The site on this target, a polymerase beta nucleotidyltransferase domain-containing protein from a Spirochaetota bacterium, mixes nonpolar side chains with charges of both signs. An antibody Fv must cover leucines and isoleucines without stranding the neighbouring glutamates, lysines and arginines away from water or a partner. All structures and binding effects here are computed, so however plausible, they remain unmeasured predictions.

Target sequence: MKGINDRLQVIKKALENEPLIELALVYGSTARGDYRPDSDADIAVAGKKKFSISTLADIAVRIEKQTGITIDIIDLYSSEGLILYESICGIPLVDNPPLRTEFTIKALGFKEDFLPQLNALKLERARRFSSGY

Starting Fv: VH: DVQLQESGPSLVKPSQTLSLTCSVTGDSFLPGQWSWIRKFPGNRLEYMGYVHSVGYTQYNPSLKSRISITRDTSKNQYYLDLNSVTTEDTATYYCANQFFDYWGQGTLVTVSA VL: DIVLTQSPATLSVTPGNSVSLSCRASQSVRRFLHWYQQKSHESPRLLIKAASILNSGIPSRFSGSGSGTDFTLSINSVETEDFGMYFCQQLSSYPYTFGGGTKLEIK

In silico complex, binder last:
Amino acid sequence: MKGINDRLQVIKKALENEPLIELALVYGSTARGDYRPDSDADIAVAGKKKFSISTLADIAVRIEKQTGITIDIIDLYSSEGLILYESICGIPLVDNPPLRTEFTIKALGFKEDFLPQLNALKLERARRFSSGY
Amino acid sequence: DVQLQESGPSLVKPSQTLSLTCSVTGDSFLPGQWSWIRKFPGNRLEYMGYVHSVGYTQYNPSLKSRISITRDTSKNQYYLDLNSVTTEDTATYYCANQFFDYWGQGTLVTVSA
Amino acid sequence: DIVLTQSPATLSVTPGNSVSLSCRASQSVRRFLHWYQQKSHESPRLLIKAASILNSGIPSRFSGSGSGTDFTLSINSVETEDFGMYFCQQLSSYPYTFGGGTKLEIK
């Protein structure tokens, strides 16, 4: 609890220092609360438009220098499927309601189209694994 | 599929705290935001706020001094506390998921002396 | 707060006929507007997402249109199960707000 709050606050402050970021979410193990202290922080960001690879990398380097936390950064405009769904179910450390709604609606399309199929595949793999053959 | 169920007292006295529980069951793939919404007599709906599974919250500014939304992730339960209630807080209270495609049945809470 | 004004307040229709329900926003919400159906003693049911996207499991006789400030929910060939309340919700600006509702009733 205390480590999660400190980690989130440090990341939030670093994200707020980035003038091009209009929406930023932490997702993955940090958002689920099941991370180790030395784990990467998974961060999804959006600006007014898609970031170039070099701009995104520069943002990541500045955040890592400021926080001491290794981050894995993605652009929401480039995200689809499970990664987009995971991202939008994360914690909006820098919130932008209309932009977050745009990606939430896109992620809901994936949830409706693919999650039942993905769950069926997980059950099939679990049955084969537990049968031990 | 996700299932939500509200529970708590149906009658609360003025000046007391209204306390409700949202129990979430079924196949939930990821953490998310869990919202509280209320419907007043006369069919007016009000979004009250949310809590994220890790505890991050955002509240309707009109309720900020009175509202608290919390969670117990080990029980997959989400709690609404509304302080210092008046008869104007009489409403049916709903919980909903982040996408608003799943809602609980709702629970009517009457605030009366 | 963004005010959503729904009209008419009550709409009487004979089953088999088509209807349109209006939702107007006090400022642009772009396409970030949901439509819900709520029958007596039930929870709201999400019908339309983002002005025009039909939610999973909702009959194709329901459709939505509009953007900005003016939105319409259309029901082609109303069925007896469609009677009840209809609400719009904007998700463009916090706090999210709802319209006052339209009651669809049998003529």

Numbering is sequential along each chain. Antibody residues are labelled heavy or light, and all others belong to the target. Each mutant is built on and compared with the incumbent, the best design so far.

## Mutant 1: heavy Q58Y + D101Y

Heavy Gln58 grazes Asp95, and heavy Asp101 forms a salt bridge with Lys111. Replacing both with tyrosine is predicted to be strongly destabilizing for binding. The complex cannot be modelled with confidence, so there are no new contacts to inspect. Losing the partner for Lys111 is a plausible cause, but the two mutations cannot be separated.

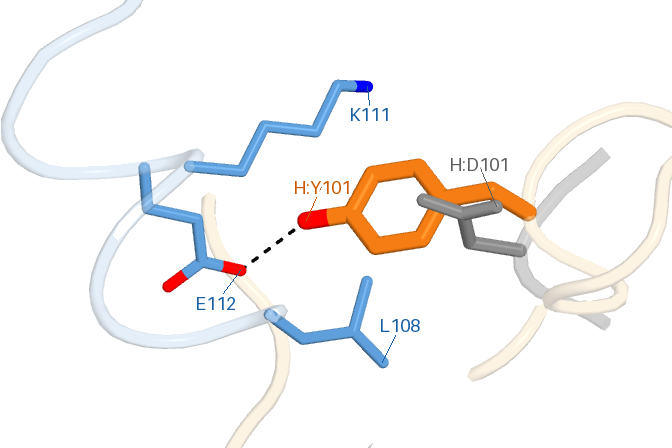
Heavy D101Y near Leu108, Lys111 and Glu112, with the old side chain gray, the new one orange and target residues blue. These views use one predicted model apiece and draw its polar contacts as dashes; the text follows the consensus of the predictions, so the two can differ.

## Mutant 2: heavy L30R

Heavy Leu30, in CDR-H1, rests against Tyr85, Glu86 and Cys89. For predicted binding, L30R is neutral. The arginine keeps Tyr85 and forms a salt bridge with Glu86, but leaves Cys89 and approaches the positive Lys122. Gain and cost may cancel.

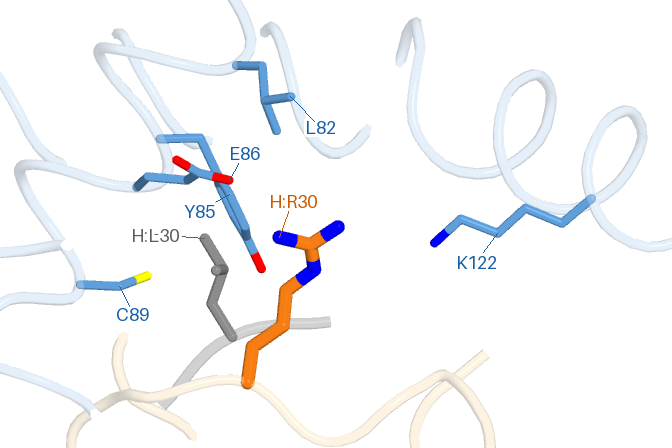
Heavy L30R with Tyr85, Glu86, Cys89 and Lys122.

## Mutant 3: light F32Y

Light Phe32, in CDR-L1, lies across Pro98, Thr101, Glu102 and Ile105. All told, the tyrosine mutant is expected to bind about as well. It gains a hydrogen bond to Glu102 but loses Ile105, while heavy Leu30 slips off Cys89. A bond to an already hydrated carboxylate probably earns little.

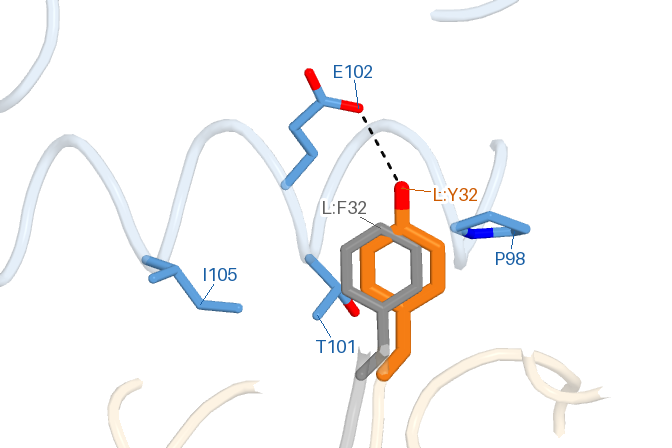
Light F32Y with Pro98, Thr101, Glu102 and Ile105.

## Mutant 4: light R31K

Light Arg31 has no lasting contact with the target. The computed verdict on lysine is neutral. It makes no steady contact either, and preserves the charge. Heavy Leu30 again loses Cys89 without evident cost.

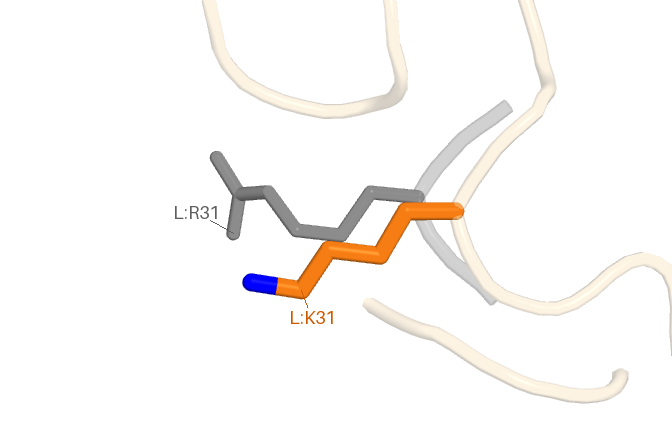
Light R31K, with no target residue near enough to draw.

## Mutant 5: heavy Q33N + Y56W, light F32Y

Heavy Gln33 hydrogen-bonds to Arg100, heavy Tyr56 in CDR-H2 covers Ile91 and Pro92, and light Phe32 sits on the patch around Glu102. The combination is predicted to be beneficial and becomes the incumbent.

Heavy Trp56 keeps Ile91 and trades Pro92 for Leu8, Lys12 and Leu93. Heavy Asn33 only brushes Gly90, Pro92 and Arg100, and light Tyr96 now bonds to that arginine. Light Tyr32 bonds to Glu102, while heavy His52 loses its bond to the Gly90 backbone. Since F32Y alone is neutral, I suspect the heavy mutations, particularly the larger ring over nonpolar surface, though neither is isolated.

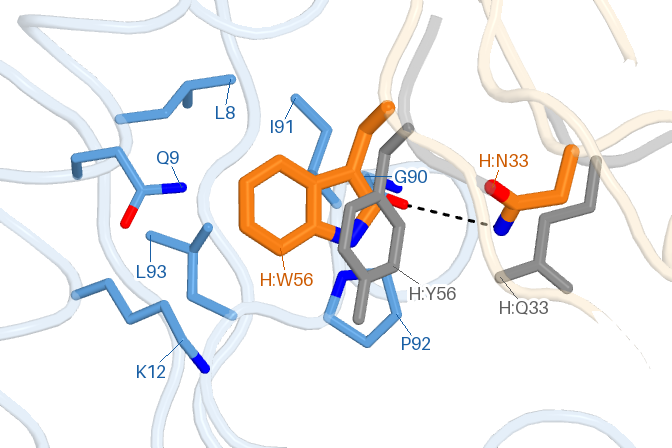
Heavy Y56W + Q33N with Leu8, Lys12, Gly90, Ile91, Pro92 and Leu93.

## Mutant 6: light S56L + L91M

Light Ser56 touches Glu112, and light Leu91 both leans on Thr101 and bonds to it through its own backbone. Overall, modelled binding is much the same. Light Leu56 still meets Glu112, and light Met91 loses the packing but keeps the backbone bond, which may be what matters. Heavy Trp56 also reaches Gln9.

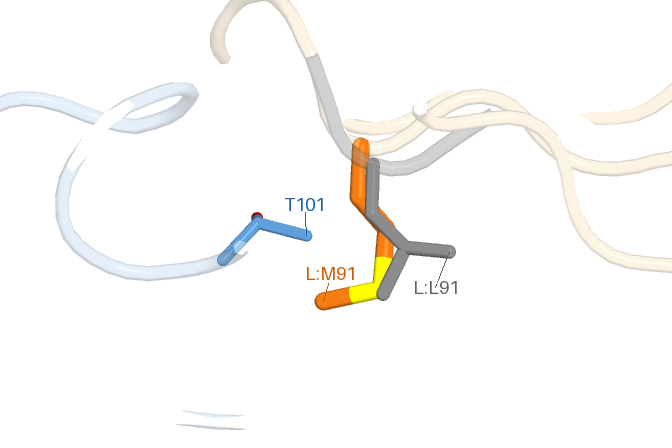
Light L91M beside Thr101.

## Mutant 7: light K49R + I53A + Y96R

Light Lys49, a framework residue, lies along Leu108 and pairs with Glu112. Light Ile53 skims Ile105, and light Tyr96 bonds to Arg100. This mutant is computed to be severely destabilizing for binding. Light Arg49 retains Leu108 but loses the salt bridge, light Ala53 loses touch, and light Arg96 puts a positive charge beside Arg100. Repulsion and the broken ion pair could both contribute.

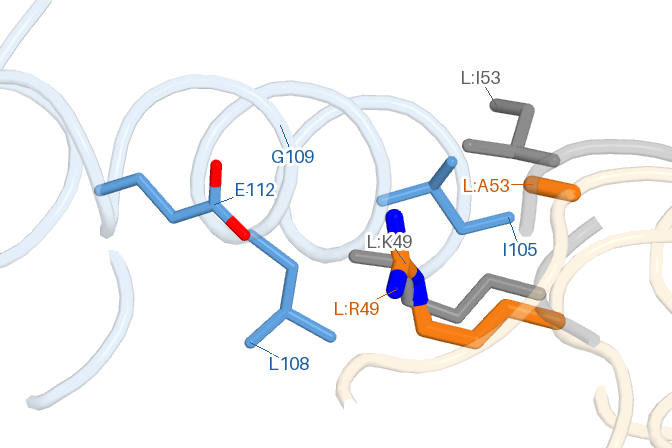
Light K49R + I53A with Ile105, Leu108 and Glu112.

## Mutant 8: heavy L30N, light Y32L + S56Y

Heavy Leu30 contacts Tyr85 and Glu86, light Tyr32 bonds to Glu102, and light Ser56 adjoins Glu112. The predicted effect on binding is neutral. Heavy Asn30 keeps only Tyr85, and light Tyr56 stays against Glu112. Light Leu32 covers Pro98, Thr101 and Glu102 without a hydrogen bond, suggesting that nonpolar coverage suffices there.

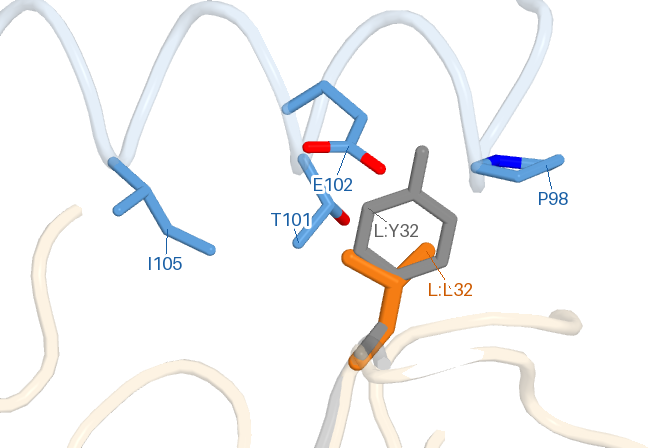
Light Y32L with Pro98, Thr101, Glu102 and Ile105.

## Mutant 9: heavy Y102V, light S56D + Y96R

Heavy Tyr102 grazes Lys111, light Ser56 touches Glu112, and light Tyr96 partners Arg100. Taken together, these mutations give far weaker predicted binding. Heavy Val102 loses contact, light Asp56 faces Glu112, and light Arg96 again faces Arg100. The salt bridges from heavy Asp101 and light Lys49 both disappear. Like charges are the probable trouble, although Y96R is never tested alone.

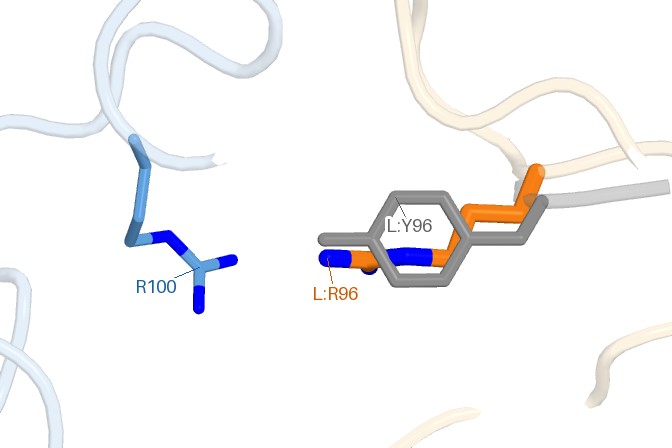
Light Y96R beside Arg100.

## Mutant 10: heavy F29W + L30A, light S56F

Heavy Phe29 rests on Leu118, heavy Leu30 on Tyr85 and Glu86, and light Ser56 on Glu112. The modelled result is neutral. Heavy Trp29 spreads over Leu82, Tyr85, Leu115, Leu118 and Lys122, heavy Ala30 keeps just Tyr85, and light Phe56 remains at Glu112. The contacts do not explain why the broader coverage brings no gain.

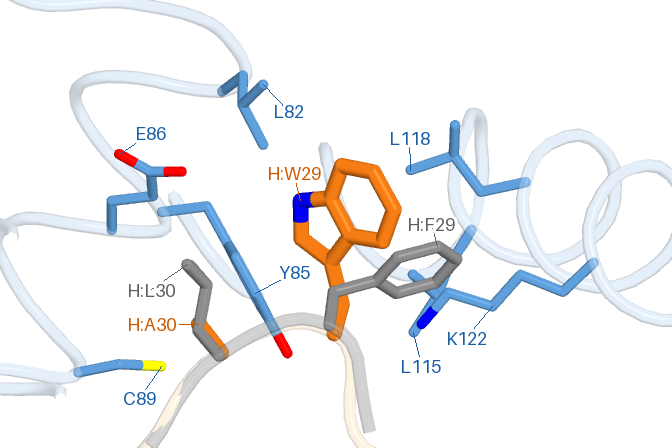
Heavy F29W + L30A with Leu82, Tyr85, Glu86, Leu115, Leu118 and Lys122.

## Mutant 11: light N55H

Light Asn55, in CDR-L2, only just reaches Glu112. For binding, histidine is predicted to be beneficial, and this becomes the incumbent. It presses against Glu112 and hydrogen-bonds to it, while heavy Phe99 adds Ala107. The gain belongs to this one mutation, probably because the imidazole offers the glutamate both a donor and a surface.

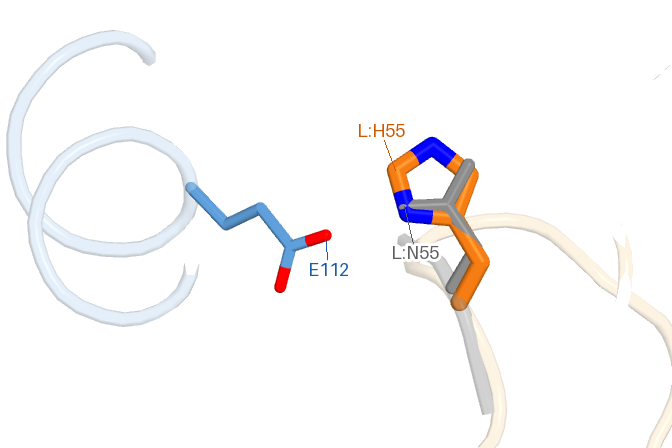
Light N55H beside Glu112.

## Mutant 12: heavy L30R + P31I

Heavy Leu30 meets Tyr85 and Glu86, and heavy Pro31 meets Arg32. On balance, the mutant is expected to bind no differently. Heavy Arg30 finds no steady partner this time. Heavy Ile31 and Gln98 settle against Cys89, and heavy Gly32 bonds to it backbone to backbone. The loop seems to exchange one hold for another.

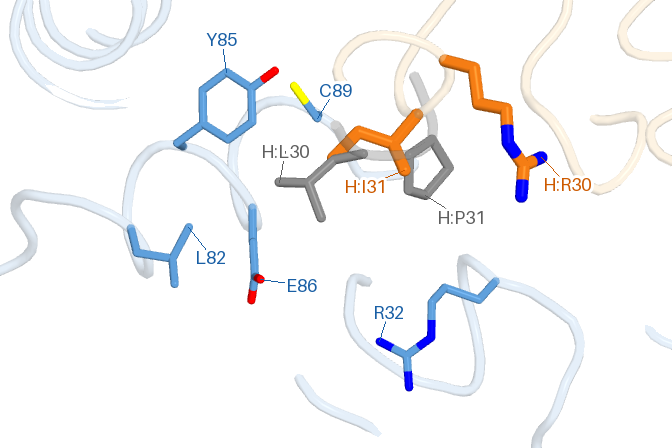
Heavy L30R + P31I with Arg32, Tyr85, Glu86 and Cys89.

## Mutant 13: heavy L30R + P31I, light L91A

The same heavy pair is joined by shortening light Leu91, which sits on Thr101. The computed verdict is neutral. Heavy Arg30 skims Ala31 and Arg32, heavy Ile31 contacts Arg32 and Cys89, and heavy Gly32 and Asn33 bond to the target backbone. Light Ala91 keeps both packing and backbone bond, so a large side chain appears unnecessary.

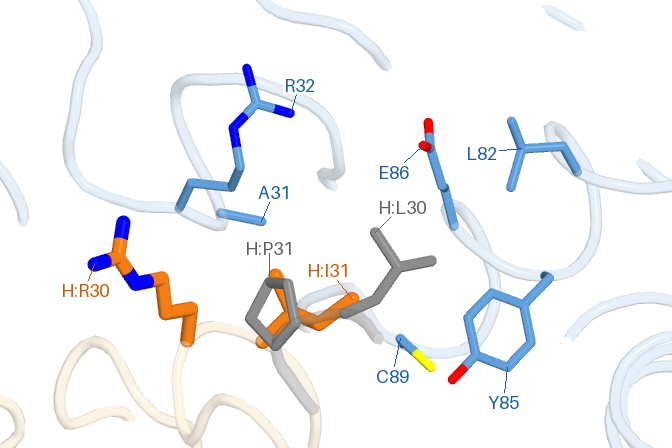
Heavy L30R + P31I with Ala31, Arg32, Tyr85, Glu86 and Cys89.

## Mutant 14: heavy P31I, light L91V

Heavy Pro31 starts against Arg32 and light Leu91 against Thr101. For predicted binding, this pair is strongly detrimental. Heavy Ile31 again reaches Arg32 and Cys89, and light Val91 preserves the Thr101 interactions, but heavy Leu30 loses Tyr85 and light Tyr96 loses its bond to Arg100. These changes hardly explain so large a drop. Valine's beta branch may strain CDR-L3 where methionine and alanine do not, or heavy Ile31 may fit poorly beside heavy Leu30.

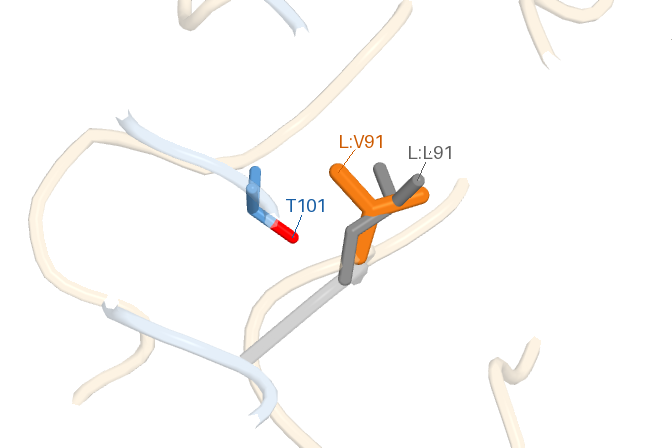
Light L91V beside Thr101.

## Mutant 15: heavy L30V + Q98L

Heavy Leu30 touches Tyr85 and Glu86, and heavy Gln98, in CDR-H3, bonds to the Ile88 backbone. All told, the mutant is predicted to bind more strongly and becomes the incumbent.

Heavy Val30 adds Cys89, and heavy Leu98 exchanges the hydrogen bond for packing against Ile88 and Cys89. New bonds join heavy Asn33 to the Cys89 backbone, heavy Gln58 to Asp95, and the light Ser56 backbone to Glu112, while light Tyr96 releases Arg100. Better nonpolar enclosure of Cys89 is a reasonable explanation, though neither mutation can claim it alone.

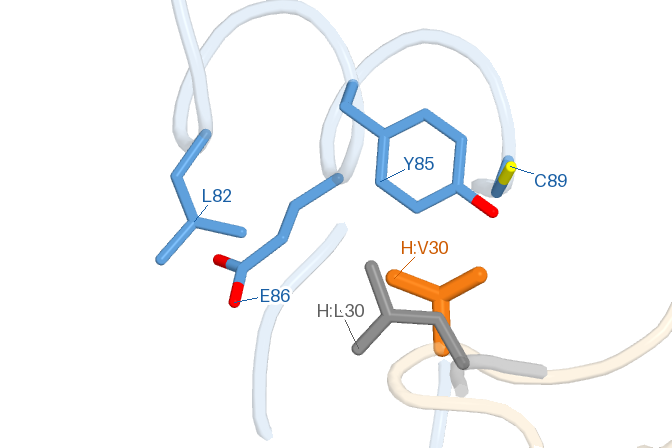
Heavy L30V with Leu82, Tyr85, Glu86 and Cys89.

## The final design

The best design carries heavy L30V + Q33N + Y56W + Q98L and light F32Y + N55H. Its interface is confidently modelled, and its predicted binding is far better than at the start.

Final Fv: VH: DVQLQESGPSLVKPSQTLSLTCSVTGDSFVPGNWSWIRKFPGNRLEYMGYVHSVGWTQYNPSLKSRISITRDTSKNQYYLDLNSVTTEDTATYYCANLFFDYWGQGTLVTVSA VL: DIVLTQSPATLSVTPGNSVSLSCRASQSVRRYLHWYQQKSHESPRLLIKAASILHSGIPSRFSGSGSGTDFTLSINSVETEDFGMYFCQQLSSYPYTFGGGTKLEIK

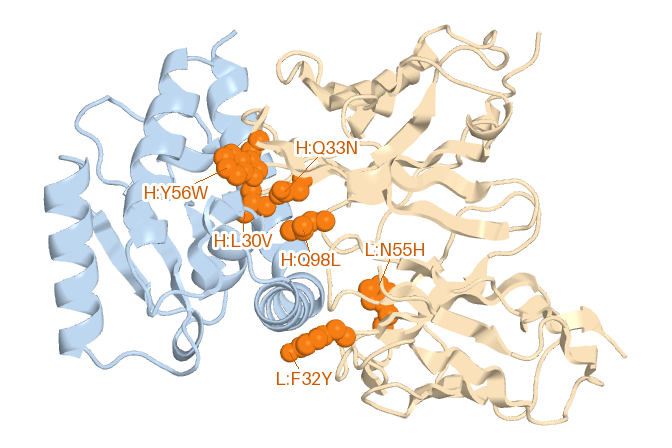
The final complex, with the target pale blue, the antibody pale orange and mutated side chains as orange spheres.

## What the target wants

The predictions favor nonpolar coverage from the heavy chain: valine at 30 and leucine at 98 around Cys89, tryptophan at 56 over Leu8, Ile91 and Leu93, and the unchanged phenylalanine at 99 between Tyr85 and Leu108. Light 32 needs to cover Pro98 and Thr101, but need not be aromatic.

At the charges, they favor heavy Asp101 against Lys111, light Lys49 and His55 against Glu112, and uncharged polar partners for Arg100, finally heavy Tyr50 and Gln58. Heavy 30 tolerates varied side chains, and light 56 accepts bulky uncharged ones.

The predictions argue against arginine at light 96, aspartate at light 56, breaking either salt bridge, and pairing light Val91 with heavy Ile31, though each warning rests on combined mutations.